The target is a bacterial putative pterin-4-alpha-carbinolamine dehydratase: MQKLNLTQIKKDLNDLPGWDFTNESIHKDLSFDSYLDGIAFVSQLAIKAEEHNHHPDLTVGWCKVGVTFTTHDAGGVTANDIIMAKEVEQILNE

The starting design is an 82-residue minibinder: DNENDRLAEEALARIYEIGDRYDITVIQDPDDEHTFTIKLNPSSVSVEEKRLGLQDILLLMGYYPRLKNPEGDGSFPIKFAQ

Backbone model:
């Protein structure tokens, strides 16, 4: 999968509110009403990551989850990372 | 205290037991006890069973280690292996 340039990344992130590009990765901080809601989100995301064979790095806190995607083989953000950010948004809208 | 340490050891043992049952590998980082790497391995269990097993693992990870976490907002890293 080919690394996206900055122009393409910014274009893709226009449709993904709250997602930022930094350190060759895309990242969003999420807040939930309870710890259990955050855990349920993580478990649902893990299943989608398995389906796409493309997995996040997560930071789990009290009622908060930080989600980071990058493609190590490409040294940065690829279309797969953007696809996974869209999966996150679909889970959040359910 | 000794009670919290014992409960933490029991939680880790239960995490690994659930992982073995649902083909979920959990590794505590040798350099940072608050960081866990999780891998969802191929298995015959259903997707929903694996999701529920992972949810139980995450609940256990948050119980006592979270109460002792002194960093920032109390968050801790979880890495998923591919």
């Amino acid at each position: 999968m080919q690394k996206l340039n900055l122009t393409q990344i910014k274009k893709d992130l226009n449709d993904l509110p709250g997602w930022d590009f930094t350190n060759e990765s895309i990242h969003k901080d999420l807040s939930f009403d309870s710890y259990l809601d955050g855990i349920a989100f993580v478990s649902q995301l893990a299943i989608k990551a398995e389906e796409h064979n493309h997995h996040p790095d997560l930071t789990v806190g009290w009622c908060k989850v930080g989600v980071t995607f990058t493609t190590h083989d490409a040294g940065g953000v690829t279309a797969n990372d953007i696809i996974m950010a869209k999966e996150v948004e679909q889970i959040l809208n359910e | 205290d000794n009670e919290n340490d014992r409960l933490a050891e029991e939680a880790l043992a239960r995490i690994y037991e659930i992982g073995d049952r649902y083909d979920i590998t959990v590794i505590q980082d040798p350099d940072d006890e608050h960081t866990f790497t999780i891998k969802l391995n191929p298995s015959s269990v259903s997707v929903e069973e694996k999701r529920l097993g992972l949810q139980d693992i995450l609940l256990l990870m948050g119980y006592y280690p979270r109460l002792k976490n002194p960093e920032g907002d109390g968050s801790f890293p979880i890495k998923f292996a591919q």

The site combines a target helix, running through Y35 to E50, with a neighboring target strand, D57 to G61. The binder lays its second helix against the target helix, while its third strand pairs with the target strand through backbone hydrogen bonds.

All structures and binding changes here are computed, and none has been checked by measurement. Each design is compared with the template, meaning the best design so far.

## Design 1: L40→H

Our model suggests that L40→H hinders recognition of the target. Leucine 40, on the binder's second strand, rests against target A46 and E50, whereas histidine keeps only the E50 contact. A polar ring is probably a poorer match for alanine's methyl group. The template keeps leucine.

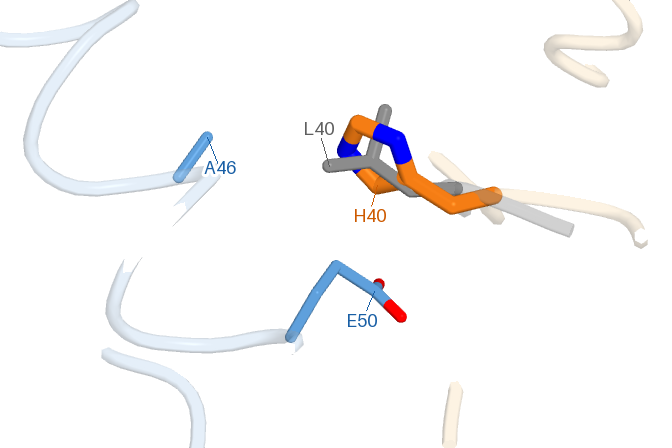
L40→H beside target A46 and E50, with the old side chain gray, the new one orange and target residues blue. Dashes in these pictures mark polar contacts in a single prediction; the description keeps to bonds found in a majority of the models.

## Design 2: Y63→R + K79→R

From what the model says, Y63→R + K79→R likely enhances binding. Binder position 63, in the second helix, has no lasting target contact either way, and strand position 79 only grazes target D57. Binder L58 even loses a backbone hydrogen bond to target Y35. The contacts don't explain the gain, and both mutations enter the template together.

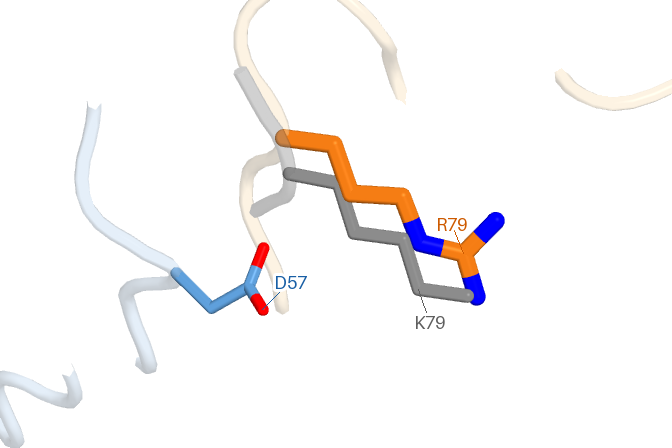
K79→R beside target D57.

## Design 3: P65→A

Within the binder, the P65→A change greatly increases predicted affinity. Neither residue holds a contact with the target, though the hydrogen bond from binder Q55 to target S43, seen in the starting design, shows up again.

Position 65 lies in the second helix, and proline lacks the backbone NH that helices use for hydrogen bonding. Alanine may therefore steady the helix that carries much of the interface. It joins the template.

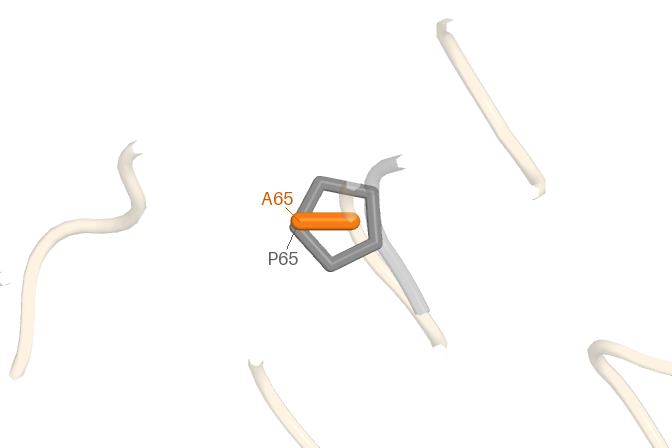
P65→A, with no target residue near enough to draw.

## Design 4: F76→A

If F76→A is engineered into this binder, the target is expected to find it a far looser partner. Alanine preserves the third strand's backbone hydrogen bond to target V60 but gives up the ring's packing against that valine. The bond from binder Q55 to target S43 also goes. Strand pairing apparently needs hydrophobic support here, so F76 stays.

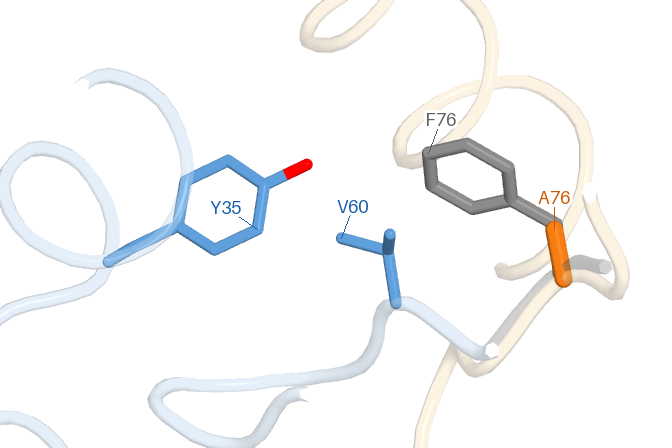
F76→A beside target Y35 and V60.

## Design 5: I27→T + P77→R

Our model suggests that I27→T + P77→R enhances recognition. Binder position 27, on the first strand, stays out of steady contact. At 77, proline only skims target L58 and T59, while arginine settles against T59. Meanwhile, binder Q55 and I78 lose their respective contacts with target I39 and V60.

Removing proline may let the pairing strand adopt a better shape, though neither mutation is tested alone. Both are carried forward.

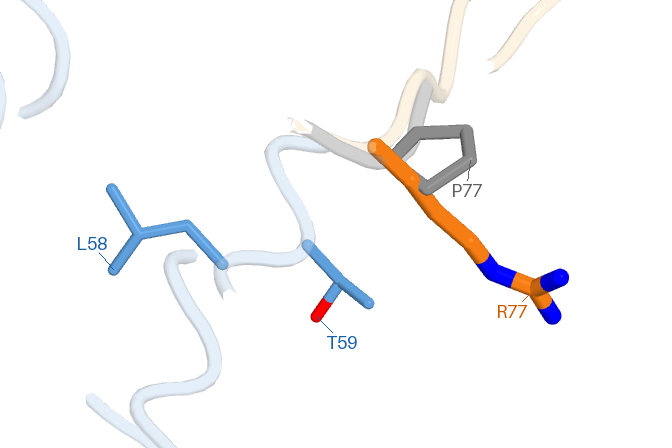
P77→R beside target L58 and T59.

## Design 6: L58→W

From what the model says, L58→W likely diminishes binding. On the binder's second helix, tryptophan retains leucine's contacts with target I39, V42 and S43 and adds a hydrogen bond to S43. However, binder R51 loses its own bond to that serine and its contact with target Q44, and binder L40 leaves target A46. The bulky ring seems to displace its neighbors, so leucine remains.

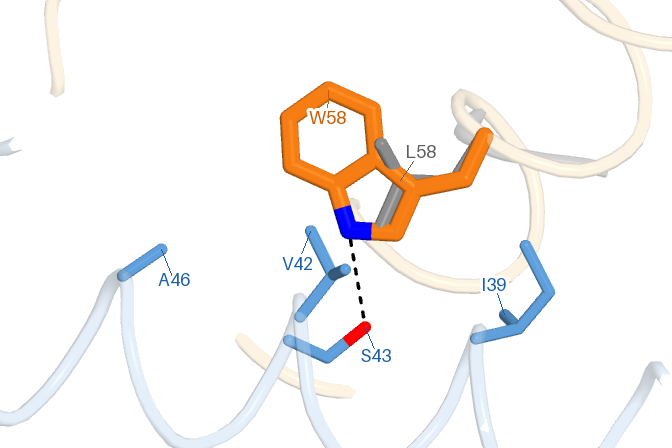
L58→W among target I39, V42, S43 and A46.

## Design 7: L40→T + Q55→H

Within the binder, L40→T + Q55→H sharply decreases predicted affinity. Threonine hydrogen-bonds to target E50 but lacks leucine's packing. On the binder helix, histidine trades glutamine's contact with target A40 and bond to target S43 for a contact with target I39. Either loss could be responsible, and neither mutation is kept.

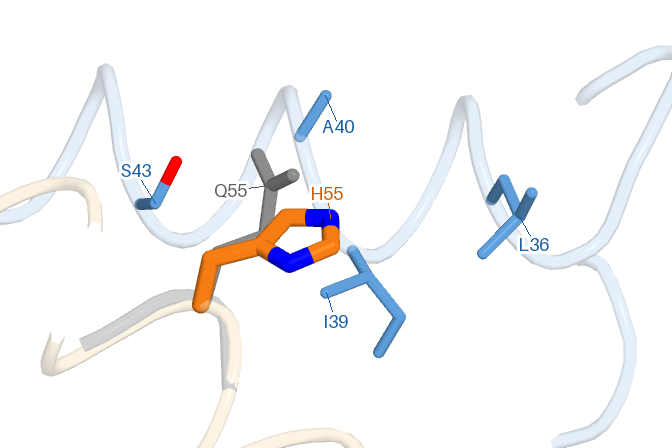
Q55→H among target L36, I39, A40 and S43.

## Design 8: R77→Q + Q82→E

With R77→Q + Q82→E built in, the binder is predicted to be an essentially unchanged partner. Glutamine only brushes target L58 and T59, and the binder's terminal residue 82 has no stable contact in either form. Arginine's packing against target T59 thus looks dispensable. The template is unchanged.

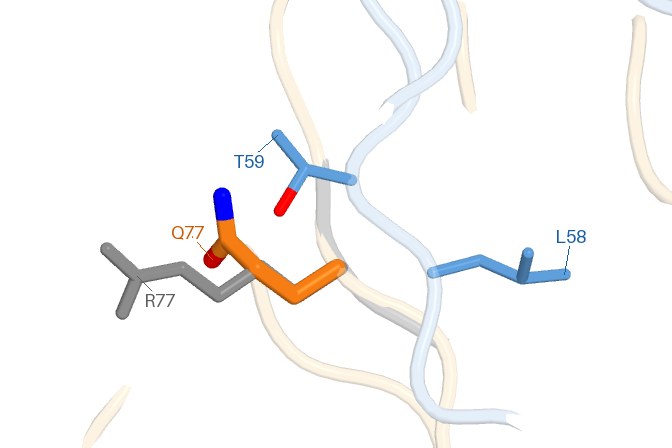
R77→Q beside target L58 and T59.

## Design 9: V47→I + Q55→Y

Our model suggests that V47→I + Q55→Y has little effect on recognition. Binder helix position 47 meets target I47 with either side chain. Tyrosine covers target I39 and A40 but forfeits glutamine's bond to target S43, while binder L40, L54 and L59 each shed some contact. Gains and losses may cancel, and the template stands.

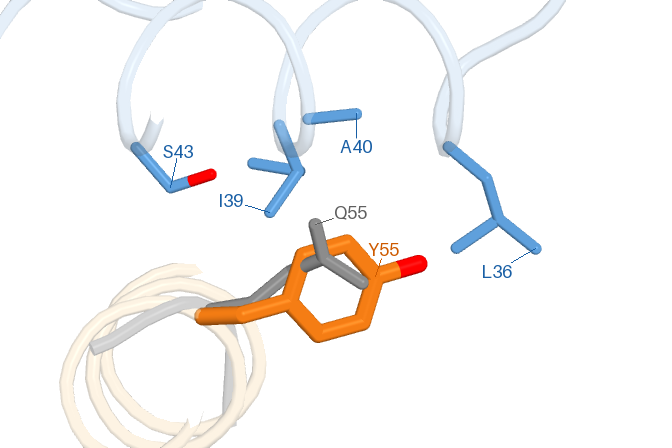
Q55→Y among target L36, I39, A40 and S43.

## Design 10: L54→Y + F76→M

From what the model says, L54→Y + F76→M likely diminishes binding a great deal. Binder helix position 54 shifts from target S43 to target A46 and I47, while methionine keeps both the backbone bond and the packing with target V60. Binder R51 and Q55 lose interactions along the target helix. Crowding by tyrosine, loss of the ring at 76, or both could be at work. The pair is dropped.

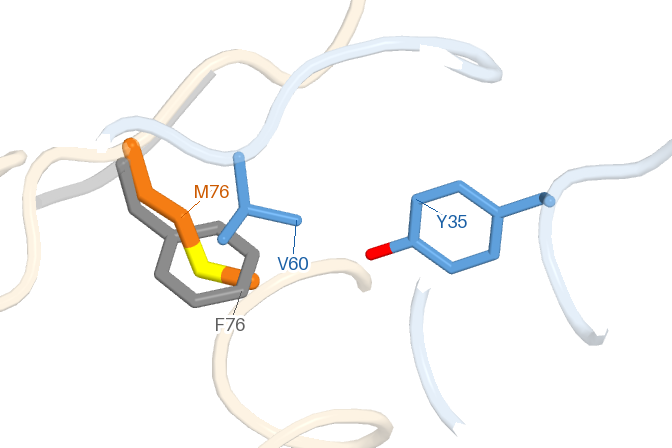
F76→M beside target Y35 and V60.

## Design 11: R51→L + F76→W

Within the binder, R51→L + F76→W greatly decreases computed affinity. Tryptophan holds target V60 and also reaches target Y35 and I39. On the binder helix, leucine still touches target S43 but loses arginine's hydrogen bond to it, along with contacts to target Q44 and I47. Binder Q55, L58 and L59 lose contacts too. A loosened helix may outweigh the larger ring's reach, and the template takes neither mutation.

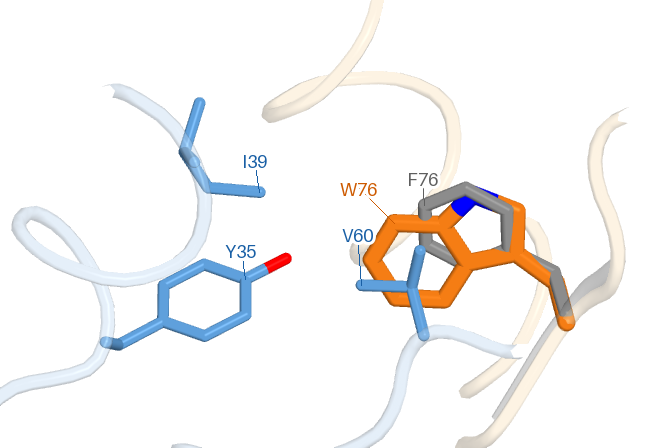
F76→W beside target Y35, I39 and V60.

## Design 12: L58→Y + S75→Y

If L58→Y + S75→Y is introduced, the target is expected to find the binder a looser partner. Binder Y58 keeps leucine's contacts, and Y75, in a loop, now leans on target T59. As with tryptophan at 58, though, binder R51 loses its bond to target S43 and binder L40 leaves target A46. The repetition hints that a ring fits poorly at 58. Both mutations are set aside.

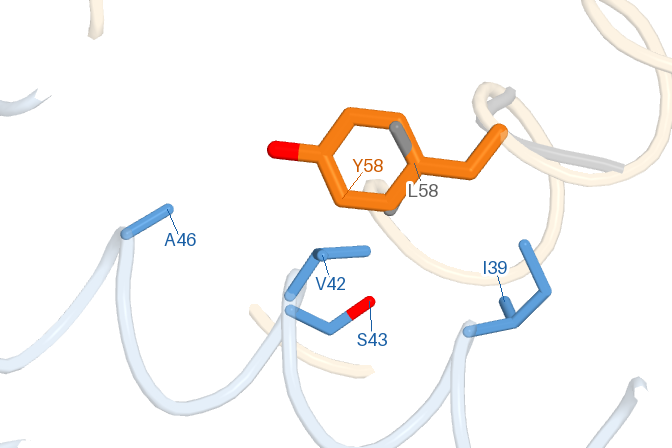
L58→Y among target I39, V42, S43 and A46.

## Design 13: F76→Y + R77→N

Our model suggests that F76→Y + R77→N leaves recognition about the same. Tyrosine reproduces phenylalanine's packing and backbone bond with target V60, and asparagine replaces packing against target T59 with a hydrogen bond. A ring of phenylalanine's shape appears to serve with or without a hydroxyl. With no clear gain, the template stays.

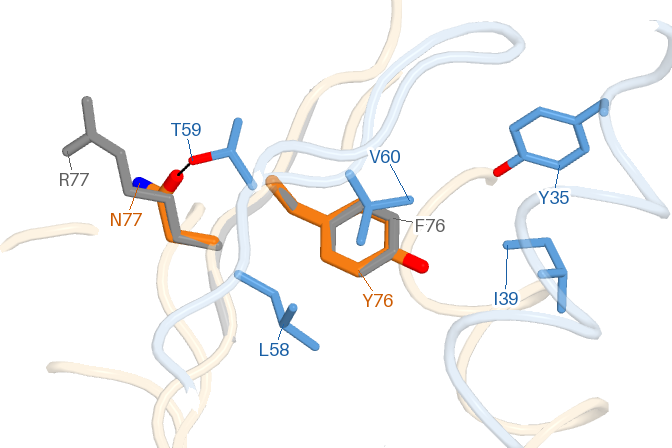
F76→Y + R77→N beside target Y35, I39, L58, T59 and V60.

## Design 14: D73→T + F76→P

From what the model says, D73→T + F76→P likely weakens binding severely. Binder loop position 73 loses a glancing contact with target W62, while proline still touches target V60 and bonds to its backbone. The contacts alone don't account for so large a drop. Proline may strain the strand and fill less space than phenylalanine. Neither mutation is retained.

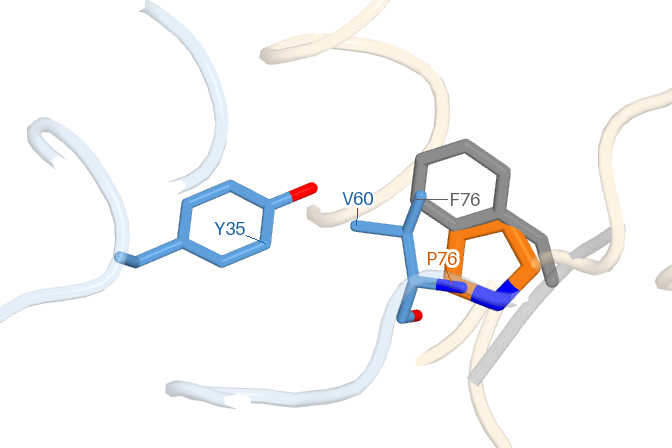
F76→P beside target Y35 and V60.

## Design 15: L58→H + G62→N

Within the binder's second helix, L58→H + G62→N strongly decreases predicted affinity. Histidine adds a hydrogen bond to target S43, and asparagine bonds to and lies against target Y35, which glycine hardly reached. Yet binder R51 again loses its bond to target S43, and binder L40 its contact with target A46. Burying a polar ring beside target I39 and V42 may add to the cost. The pair is discarded.

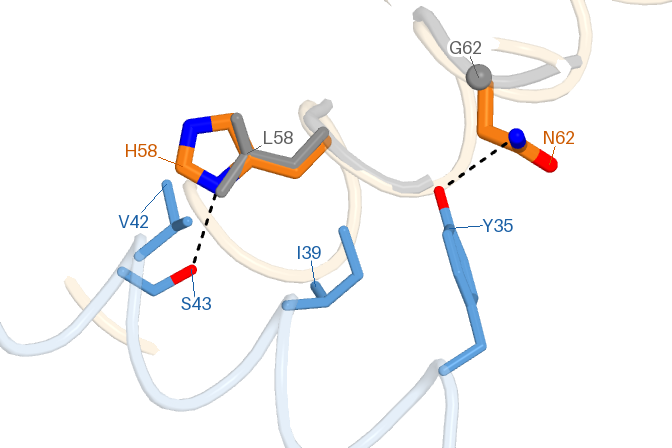
L58→H + G62→N among target Y35, I39, V42 and S43.

## Design 16: L40→A + F76→L

With L40→A + F76→L engineered in, the binder is predicted to be a much looser partner. Alanine leaves target A46 and scarcely reaches target E50. Leucine at 76 keeps the backbone bond to target V60 but not the side-chain packing. Both mutations plausibly remove useful hydrophobic surface, and neither goes forward.

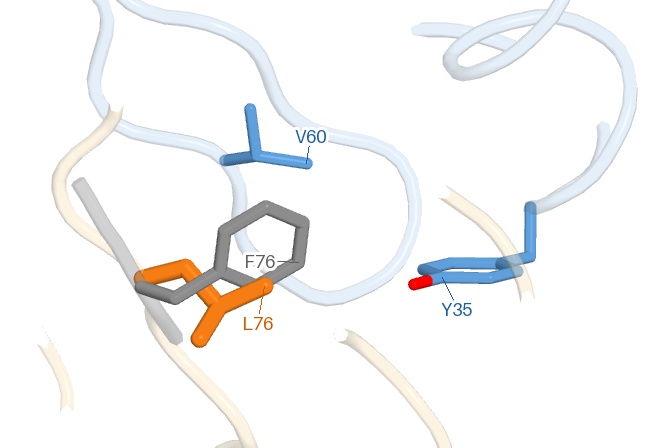
F76→L beside target Y35 and V60.

## Design 17: E71→K

Our model suggests that E71→K does not appreciably affect recognition. This binder loop position makes no persistent target contact with either charge, which probably explains the indifference. The template keeps glutamate.

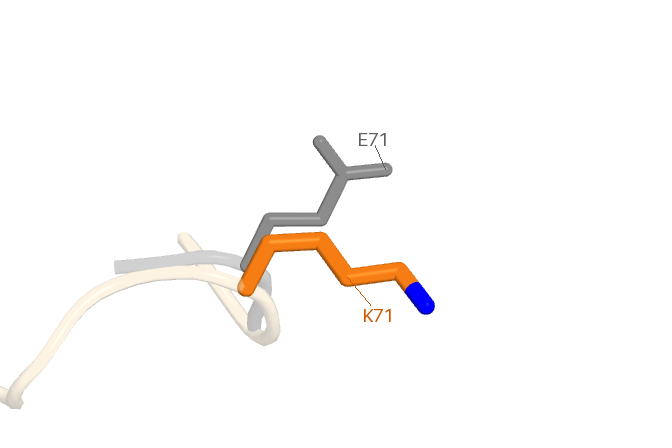
E71→K, with no target residue near enough to draw.

## Design 18: L40→Y + L59→Y

From what the model says, L40→Y + L59→Y likely diminishes binding. Binder Y40 maintains contact with target A46 and E50. On the helix, binder Y59 abandons target Y35 and I39 for target L36, and binder L58 comes away from target S43. Leucine may fit better at 59, but the effects can't be separated. Both leucines stay.

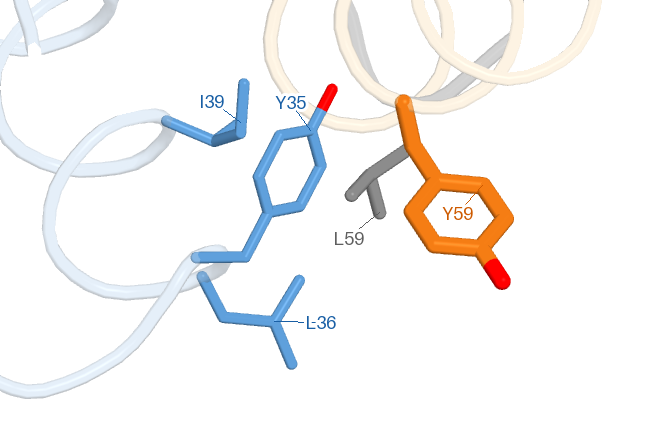
L59→Y beside target Y35, L36 and I39.

## Design 19: Q55→E

Within the binder, the Q55→E change hardly alters predicted affinity. Glutamate keeps the contact with target A40 and the hydrogen bond to target S43, and adds packing against target I39 and S43, while binder L58 loses touch with that serine. Similar shape seems to make the added charge tolerable. Glutamine remains.

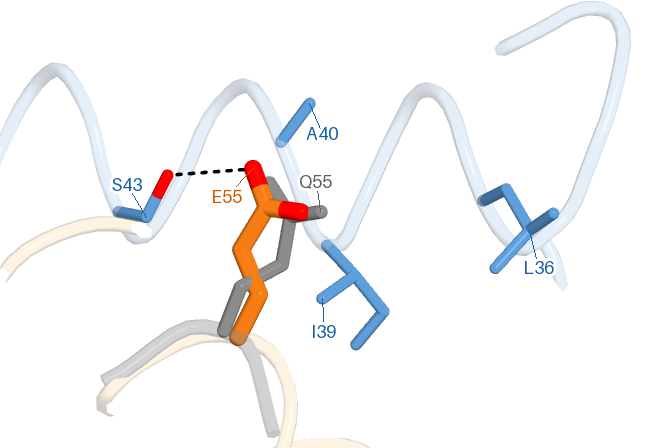
Q55→E among target L36, I39, A40 and S43.

## What this target wants

The best design overall is design 5, carrying I27→T + Y63→R + P65→A + P77→R + K79→R: DNENDRLAEEALARIYEIGDRYDITVTQDPDDEHTFTIKLNPSSVSVEEKRLGLQDILLLMGRYARLKNPEGDGSFRIRFAQ

It is predicted to bind far better than the starting design, and its interface is modelled with confidence.

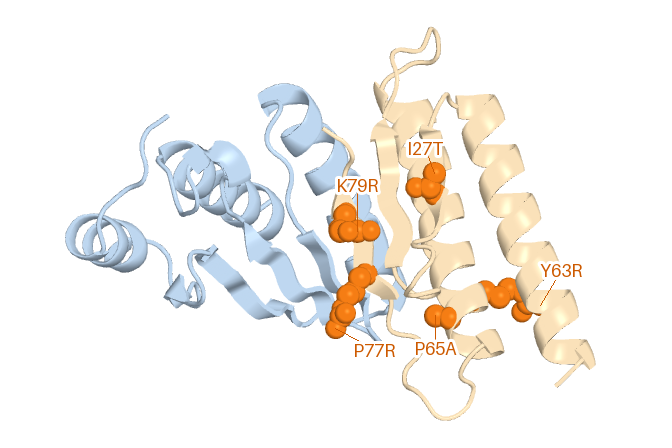
The final complex, with the target pale blue, the binder pale orange and side chains that differ from the start as orange spheres.

Along the target strand, the predictions favor backbone pairing from binder positions 76 and 78 to target V60 and L58, backed by hydrophobic side chains. Position 76 does best with phenylalanine or tyrosine. Alanine alone is very costly there, while the other replacements fare badly in combinations. Binder F80, never varied, rests against target A46, H55, P56 and L58.

Along the target helix, they favor leucines at binder positions 40 and 58 and, less certainly, 54 and 59. Binder R51 and Q55 supply hydrogen bonds to target S43, with glutamate also acceptable at 55. Behind the interface, they strongly prefer alanine to proline at binder position 65.

The predictions argue against rings at binder position 58, small or polar residues at 40, and probably prolines within the binding helix or strand. They also disfavor adding a hydrogen bond at the expense of the packing and bonds already in place.